Side-chain swaps in a nanobody designed against a DUF370 protein

The target is a DUF370 domain-containing protein from Bacillota, possibly a single domain of it: MMYLPIGGDMAVRTKAIVGIFDLDNTTTSRHTRQFLQLAEQEGQVVSAAEDLPKAFLLTSEYGLPRVYLTQFNAATLEKRLHISER

The starting binder is a nanobody (VHH) of 120 residues: QLQLVESGGGLVQAGGSMRLSCAASGTRFNYQMGWHRQAPGKQRELVARINLLGPQYDDSVKGRFTISRDNTKNTVYLQMNSLKVEDTAVYYCAASRRLFSDDPSDFGYWGQGTQVTVSS

The two are predicted to dock like this:
């Protein structure tokens, strides 16, 4: 799979995925919060969520970071990614 | 347009409890929502906010106040317990177009406010 569907008729290149993280208050560190705040300030946040977002993907292409908000949780996306790699 | 309507304020004795509600009109409830307060002669200050990363509180209310929201009703609540005289203020519901910023100046939509008075 060259692209991973993330909702909202959006897909991200699998090779560009740096990480997939749940939006969970109990696991969200101060560093992660500050990172998301900076990403928003820099115009790097894109929402593919049609409802309440559950996770975000960090991508990097040509040194350009993006944060994609998605309605799918990280475990679902990781399964899709691992299955497609096989 | 986003409109915010607060309810639930009033007079309460110190040590008591009160719950504020804020109904938001609009199509999407993903906005960062918060409660600010302004006591006479003081600047408006952030009390609590809730965003996609959950609730966050000013140190002065942590452990006593709880912010929550019901996305199906576009409503945000502030449960205030163990109230103190210094909590007396006009409480404003506010919303930000920012998803994650914790800068109070990013709150651009405001309700008309509800008076909370805590007597000794």
């Amino acid at each position: 799979m060259m692209y991973l569907p993330i909702g909202g008729d959006m897909a991200v290149r699998t090779k560009a995925i740096v990480g997939i993280f749940d939006l969970d208050n109990t696991t969200t560190s101060r560093h992660t919060r500050q990172f998301l705040q900076l990403a928003e300030q820099e115009g790097q946040v894109v929402s593919a969520a049609e409802d309440l977002p559950k996770a975000f993907l960090l991508t990097s292409e040509y040194g350009l970071p993006r944060v994609y908000l998605t309605q799918f949780n990280a475990a679902t996306l990781e399964k899709r990614l691992h299955i497609s790699e096989r | 347009q986003l409109q915010l309507v607060e309810s639930g304020g009033g007079l309460v004795q110190a040590g008591g409890s009160m719950r504020l509600s804020c109904a938001a009109s609009g199509t999407r409830f993903n906005y960062q929502m918060g409660w600010h307060r302004q006591a006479p002669g003081k600047q408006r200050e952030l009390v609590a906010r809730i965003n996609l990363l959950g609730p966050q509180y000013d140190d002065s209310v942590k452990g006593r106040f709880t912010i929550s929201r019901d996305n199906t009703k576009n409503t945000v609540y502030l449960q205030m317990n163990s109230l103190k005289v210094e909590d007396t203020a006009v409480y404003y519901c506010a919303a930000s177009r920012r998803l994650f910023s914790d800068d109070p100046s990013d709150f651009g939509y405001w309700g008309q406010g509800t008076q909370v008075t805590v007597s000794s």

Numbering is sequential along each chain and follows no antibody scheme. The site combines a helical face of the target (Arg33, Leu36, Gln37 and Glu40) with Leu69 on a strand and Pro53 in a loop. From the binder's CDR3, Phe100 lies against target Leu36, Gln37, Glu40 and Leu69, while residues 99 to 101 make backbone hydrogen bonds to Glu40. From CDR2, Leu52 meets target Pro53, and Leu53 and Gln56 both touch target Arg33.

All structures and binding outcomes here are computed, and none has been measured. Each round applies swaps to the template, the best design so far, and they carry forward only if the variant scores above it.

Round 1. L52M and L53F, both in CDR2, score below the template. The pose shifts, and Met52 meets target Leu23 instead of Pro53. Phe53 keeps only target Arg33, where leucine also reaches Thr28 and Leu36. Binder Tyr31 gains a hydrogen bond to target Ser47, but CDR3 loses backbone bonds to Gln37 and Glu40, which may outweigh it.

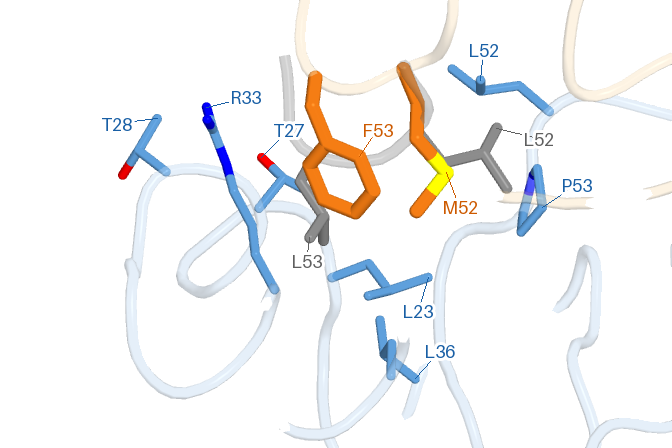
Binder swaps L52M and L53F are shown with target Leu23, Thr27, Thr28, Arg33, Leu36 and Pro53, with old side chains gray, new ones orange and target residues blue. Each close-up shows one of several predicted models, with close polar atoms joined by dashes; the text goes by what most predictions agree on, which may be fewer bonds.

Round 2. With R49Q, L52K and L99N, the design scores below the template. Gln49 removes a positive charge near target Arg33, and Asn99 adds a hydrogen bond to target Glu40. In the shifted pose, however, Lys52 lies against target Pro53 and Leu69, nonpolar neighbours that probably suit the original leucine better.

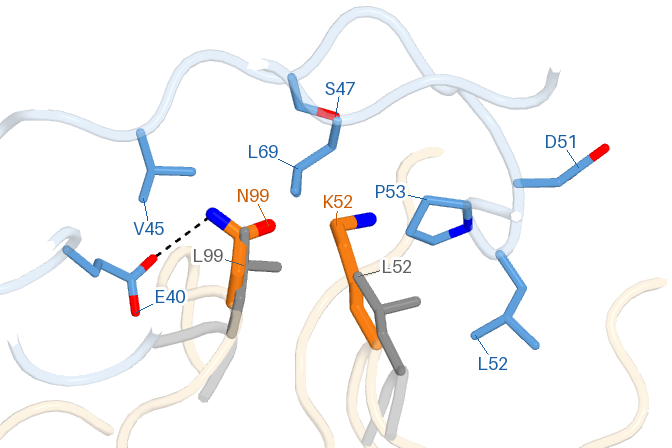
L52K and L99N appear with target Glu40, Val45, Ser47, Pro53 and Leu69.

Round 3. G54Y and R98L score about level with the template. In CDR2, Gly54 only grazes target Asn25, whereas Tyr54 rests against Arg33. In CDR3, Leu98 touches target Glu40 as arginine does, suggesting that this contact needs no positive charge. Additional packing elsewhere brings no net gain.

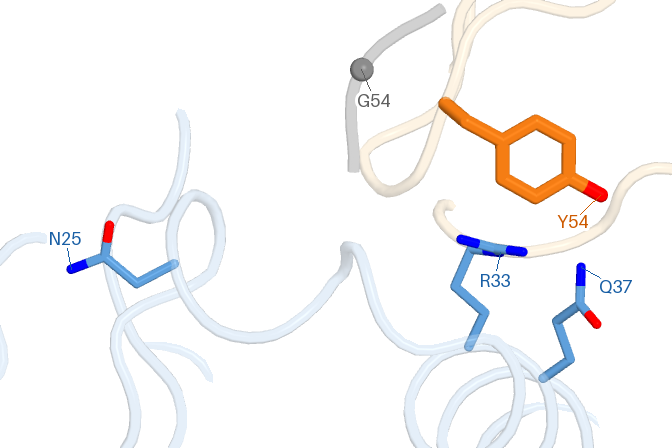
G54Y is drawn beside target Asn25, Arg33 and Gln37.

Round 4. L53T with Q56W scores far below the template. The binder cannot be placed reliably, so the new contacts are unknown. Threonine is shorter and more polar than the leucine spanning target Thr28, Arg33 and Leu36, and bulky tryptophan replaces a glutamine that hydrogen-bonds to Arg33. Either could unsettle CDR2.

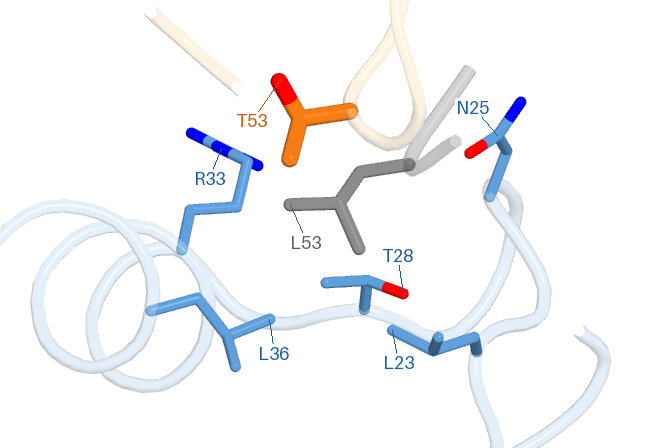
L53T is shown among target Leu23, Asn25, Thr28, Arg33 and Leu36.

Round 5. The pair L52N and R98H scores below the template, and its position on the target is uncertain. Asparagine puts a polar amide where binder Leu52 meets target Pro53, while histidine replaces the flexible arginine lying against Glu40. Lost nonpolar packing is one possible cause.

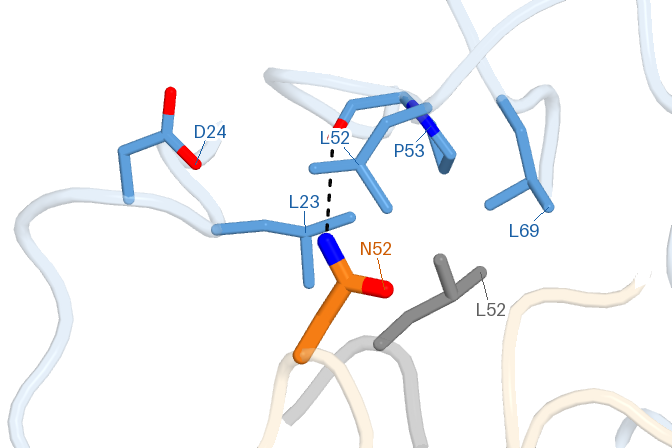
L52N appears with target Leu23, Asp24, Leu52, Pro53 and Leu69.

Round 6. A variant carrying Q56Y and S101Q scores below the template. Gln101 retains serine's backbone bond to target Glu40, packs against that residue and adds a hydrogen bond to the Gln37 backbone. Tyr56 gives up glutamine's bond to target Arg33 and finds no lasting partner. These mixed changes do not clearly explain the decline.

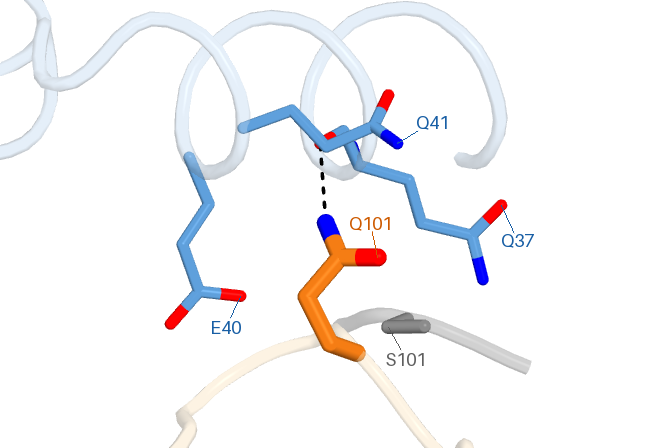
S101Q is drawn with target Gln37, Glu40 and Gln41.

Round 7. N30M and F100Q score far below the template, with no dependable pose. Asn30 in CDR1 has no regular target partner in the template, whereas Phe100 bridges the target helix and Leu69. Exchanging that ring for a polar amide is the likelier cause, although the swaps are not tested separately.

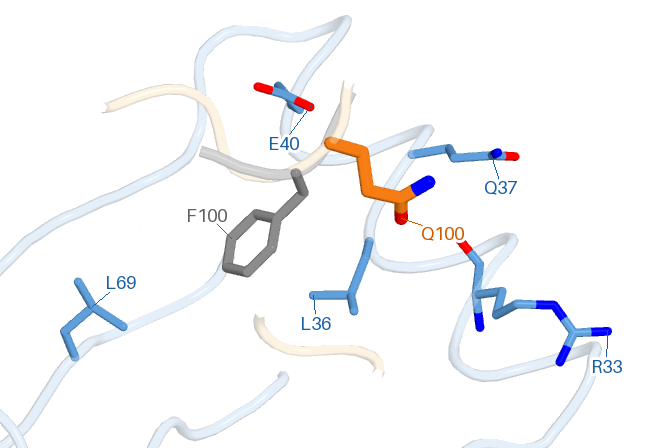
F100Q is shown with target Arg33, Leu36, Gln37, Glu40 and Leu69.

Round 8. Two CDR3 swaps, R98V and D102Y, score below the template. Short, branched valine may not reach target Glu40 as arginine does, and tyrosine adds bulk where Asp102 just brushes target Gln37. No trustworthy arrangement emerges, so contacts cannot settle the cause.

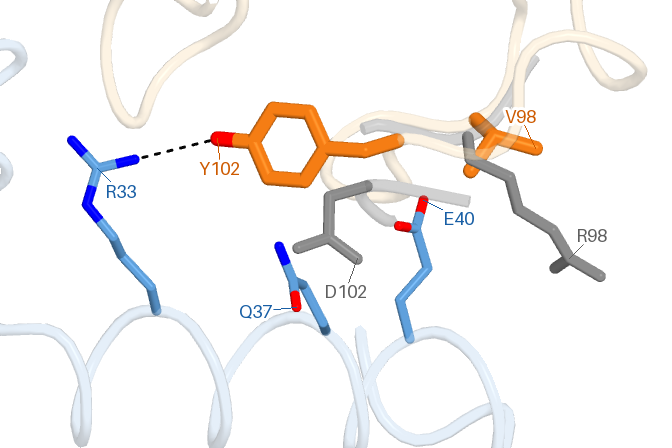
R98V and D102Y appear beside target Arg33, Gln37 and Glu40.

Round 9. Combining L52A with R98G gives a design that scores below the template. Its placement is again unresolved. The swaps strip away the side-chain surface that meets target Pro53 and Glu40, respectively, and glycine may also make CDR3 more flexible.

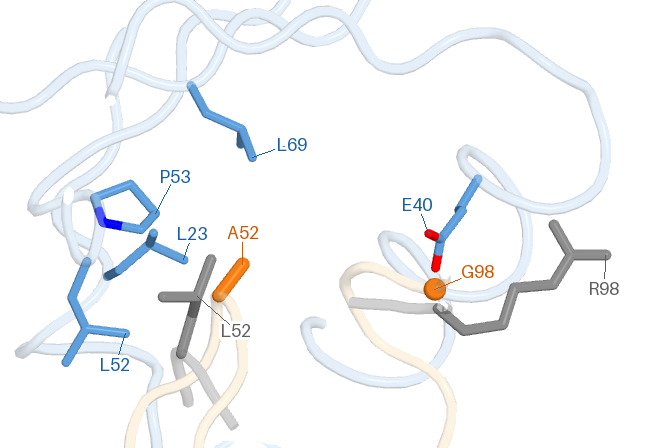
L52A and R98G are drawn with target Leu23, Glu40, Leu52, Pro53 and Leu69.

Round 10. Q56L and L99N score roughly on a par with the template. Leu56 loses glutamine's contact with target Arg33. Asn99 adds a side-chain hydrogen bond to target Glu40, while binder Ser101 loses its backbone bond there. The bond from Gln56 therefore seems dispensable, at least in this combination.

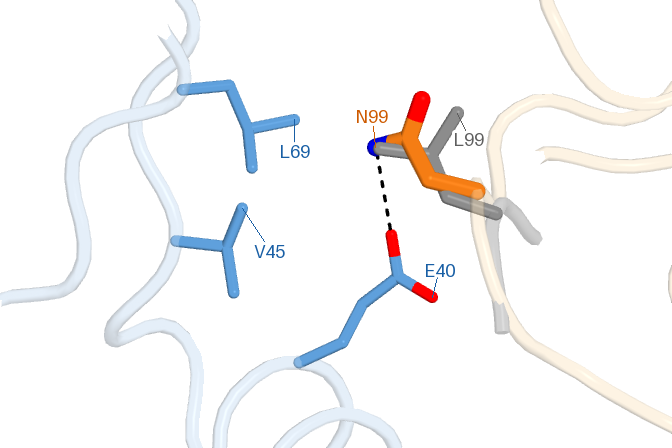
L99N is shown with target Glu40, Val45 and Leu69.

Round 11. With M33S and R98L, the design scores much the same as the template. Neither methionine nor serine at CDR1 position 33 holds a target contact, and Leu98 again preserves the packing against Glu40. A new salt bridge from binder Arg28 to target Asp51 brings no evident benefit.

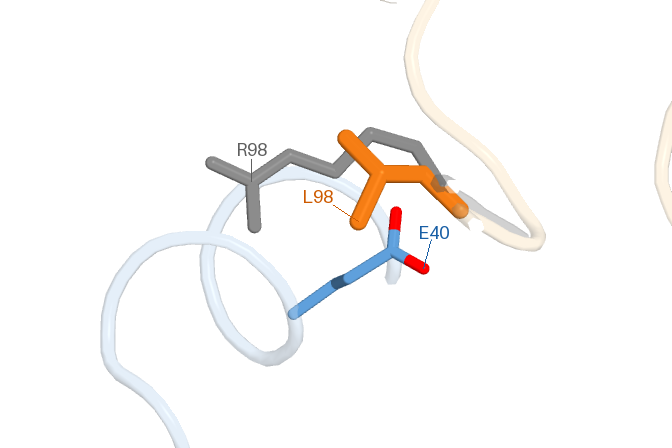
R98L is drawn next to target Glu40.

Round 12. P55A, L99I and F100Y together score far below the template, and no pose is convincing. Pro55 hardly meets target Asn25 but may shape CDR2. Isoleucine adds branching beside the backbone that bonds to target Glu40, and tyrosine adds a hydroxyl to the ring lying against target Leu36 and Leu69. As in round 7, polarity at position 100 is a plausible but unproven cause.

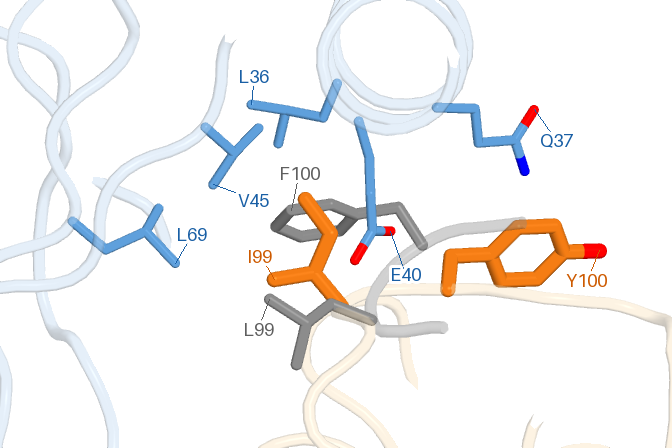
L99I and F100Y appear with target Leu36, Gln37, Glu40, Val45 and Leu69.

Round 13. L53F and R98L score above the template, and both carry forward. Phe53 keeps target Thr28 and Arg33 and exchanges Leu36 for Leu23, while Leu98 stays against Glu40. In CDR1, Phe29 gains target Pro53 and Tyr31 hydrogen-bonds to Ser47, although binder Phe100 loses its backbone bond to Gln37. Since R98L accompanies little change in rounds 3 and 11, the larger ring probably contributes. Its benefit seems to depend on context, given the decline alongside L52M in round 1.

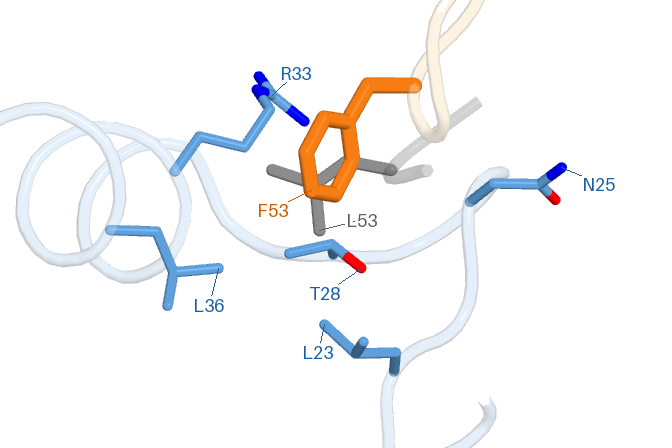
L53F is shown among target Leu23, Asn25, Thr28, Arg33 and Leu36.

Round 14. N30I, Y31K and L99Y score about even with the new template. Lys31 abandons tyrosine's contacts with target Ser47, Pro53 and Leu69. Tyr99, replacing a leucine against target Val45 and Leu69, takes them over, including the Ser47 hydrogen bond. Position 30 remains unengaged. In effect, CDR3 supplies the ring that CDR1 gives up, which may explain the tie.

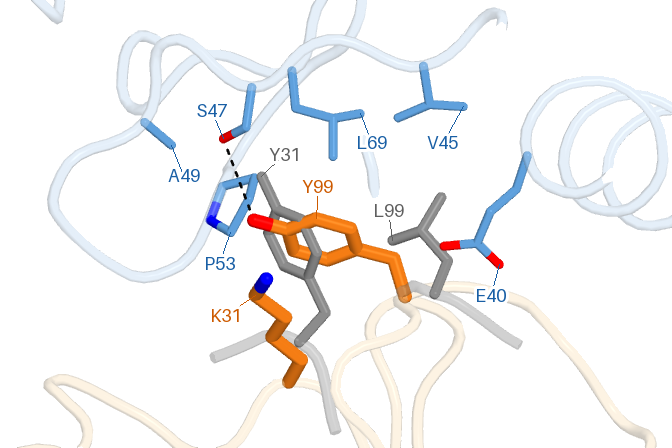
Y31K and L99Y are drawn with target Glu40, Val45, Ser47, Ala49, Pro53 and Leu69.

Round 15. F53L with L98K scores below the template. Leu53 returns from target Leu23 to Leu36, and Lys98 still touches Glu40. Binder Tyr31 loses its hold on target Ser47 and Pro53. This partly reverses round 13 and is consistent with a preference for phenylalanine at 53, though lysine may share responsibility.

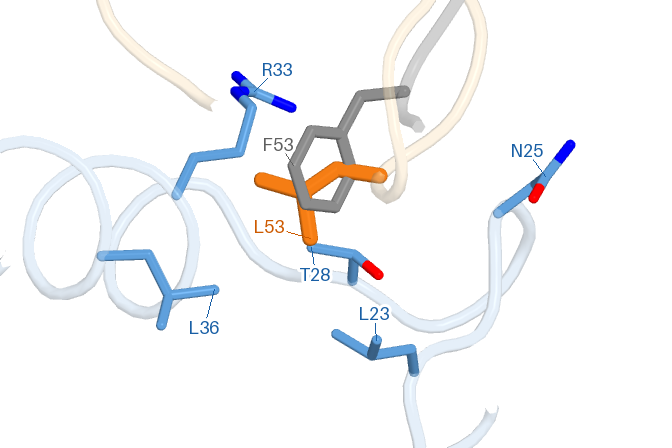
F53L appears with target Leu23, Asn25, Thr28, Arg33 and Leu36.

Round 16. Y31K, Q32A and L99Y score above the template, and all three carry forward. Lys31 drops tyrosine's contacts, position 32 stays off the target, and Tyr99 lies against target Ser47 and Leu69 while keeping the backbone bond to Glu40. The pose shifts: binder Phe29 leaves the target loop, Asn30 hydrogen-bonds to that loop's backbone at Asp51, and Phe53 gains target Leu36 and Gln37. The variant differs from that of round 14 only in having Asn30 and Ala32, so either or both may supply the advantage.

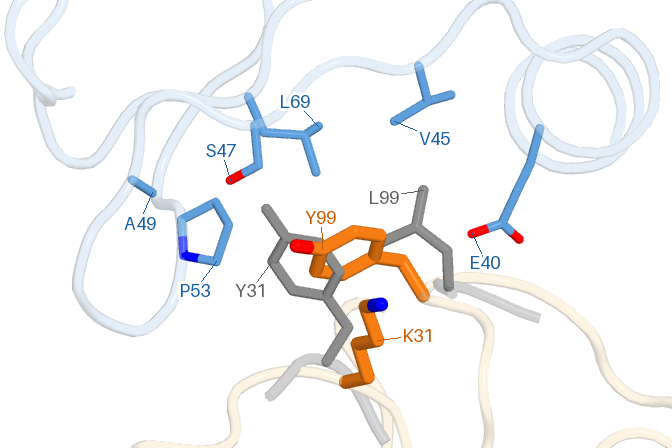
Y31K and L99Y are shown beside target Glu40, Val45, Ser47, Ala49, Pro53 and Leu69.

Round 17. A design with N30I, F53L and P104D scores below the template. Ile30 cannot make asparagine's bond to the target Asp51 backbone. Leu53 touches only target Arg33, where phenylalanine also covers Thr28, Leu36 and Gln37. Both losses plausibly count. Position 104 has no persistent contact either way, although removing proline could loosen CDR3.

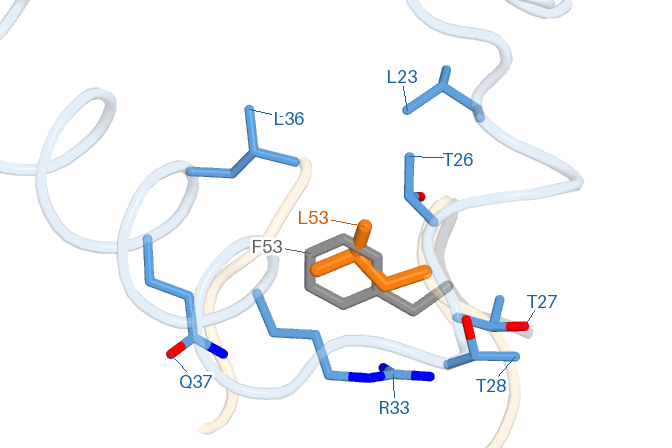
F53L is drawn with target Leu23, Thr27, Thr28, Arg33, Leu36 and Gln37.

Round 18. M33A and R97D score above the template and are kept. Neither original residue engages the target steadily; Ala33 remains apart, and Asp97 only skims target Glu40. Binder Phe100 gains contact with target Leu23. The swapped residues' own contacts do not explain the improvement, which may come from a change in how the binder's loops sit.

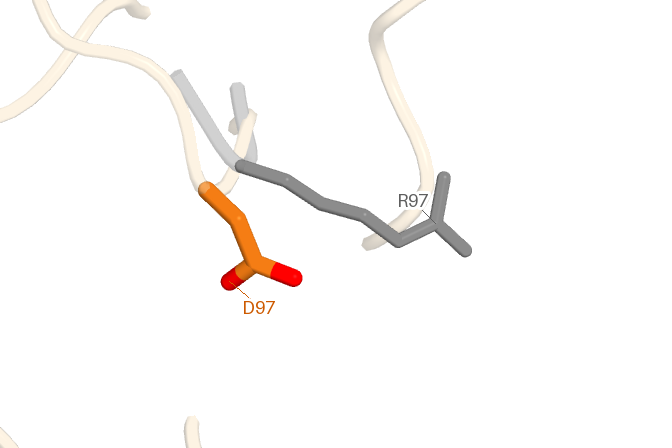
R97D is shown with no target residue near enough to draw.

The round 18 design is the best overall and scores far above the start. It carries Y31K, Q32A, M33A, L53F, R97D, R98L and L99Y, and its interface is predicted with moderate confidence.

Its sequence is: QLQLVESGGGLVQAGGSMRLSCAASGTRFNKAAGWHRQAPGKQRELVARINLFGPQYDDSVKGRFTISRDNTKNTVYLQMNSLKVEDTAVYYCAASDLYFSDDPSDFGYWGQGTQVTVSS

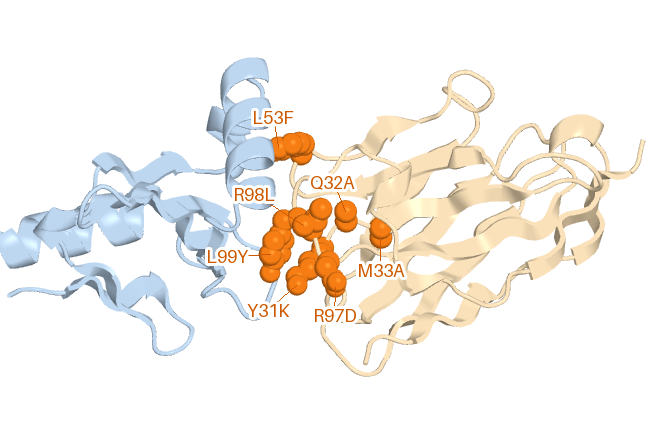
The whole final complex has the target in pale blue, the binder in pale orange and side chains that differ from the start as orange spheres.

Against this target, the predictions favor three aromatic binder residues spread across the site. Phe100 covers target Leu23, Leu36, Gln37, Glu40 and Leu69, and Phe53 lies against target Thr27, Arg33, Leu36 and Gln37. Tyr99 reaches target Pro53 and Leu69 and hydrogen-bonds to Ser47, a patch suited to a ring with a polar tip. Backbone bonds from binder positions 99 and 100 tie CDR3 to the target helix.

Around this core, the predictions favor leucine at binder position 52, against target Leu52 and Pro53, and accept leucine or arginine at 98, against Glu40. Polar binder residues line the edge: Arg28 and Asn30 bond to the target backbone at Glu50 and Asp51, and Asp102 bonds to Gln37. Alanines at binder positions 32 and 33 and aspartate at 97 accompany gains, perhaps indirectly.

Because every swap is tested in combination, the cautions are inferences. The predictions disfavor a more polar side chain at binder position 100, a smaller one at 53, replacement of the binder's Leu52, and loss of Asn30 once it engages the target loop.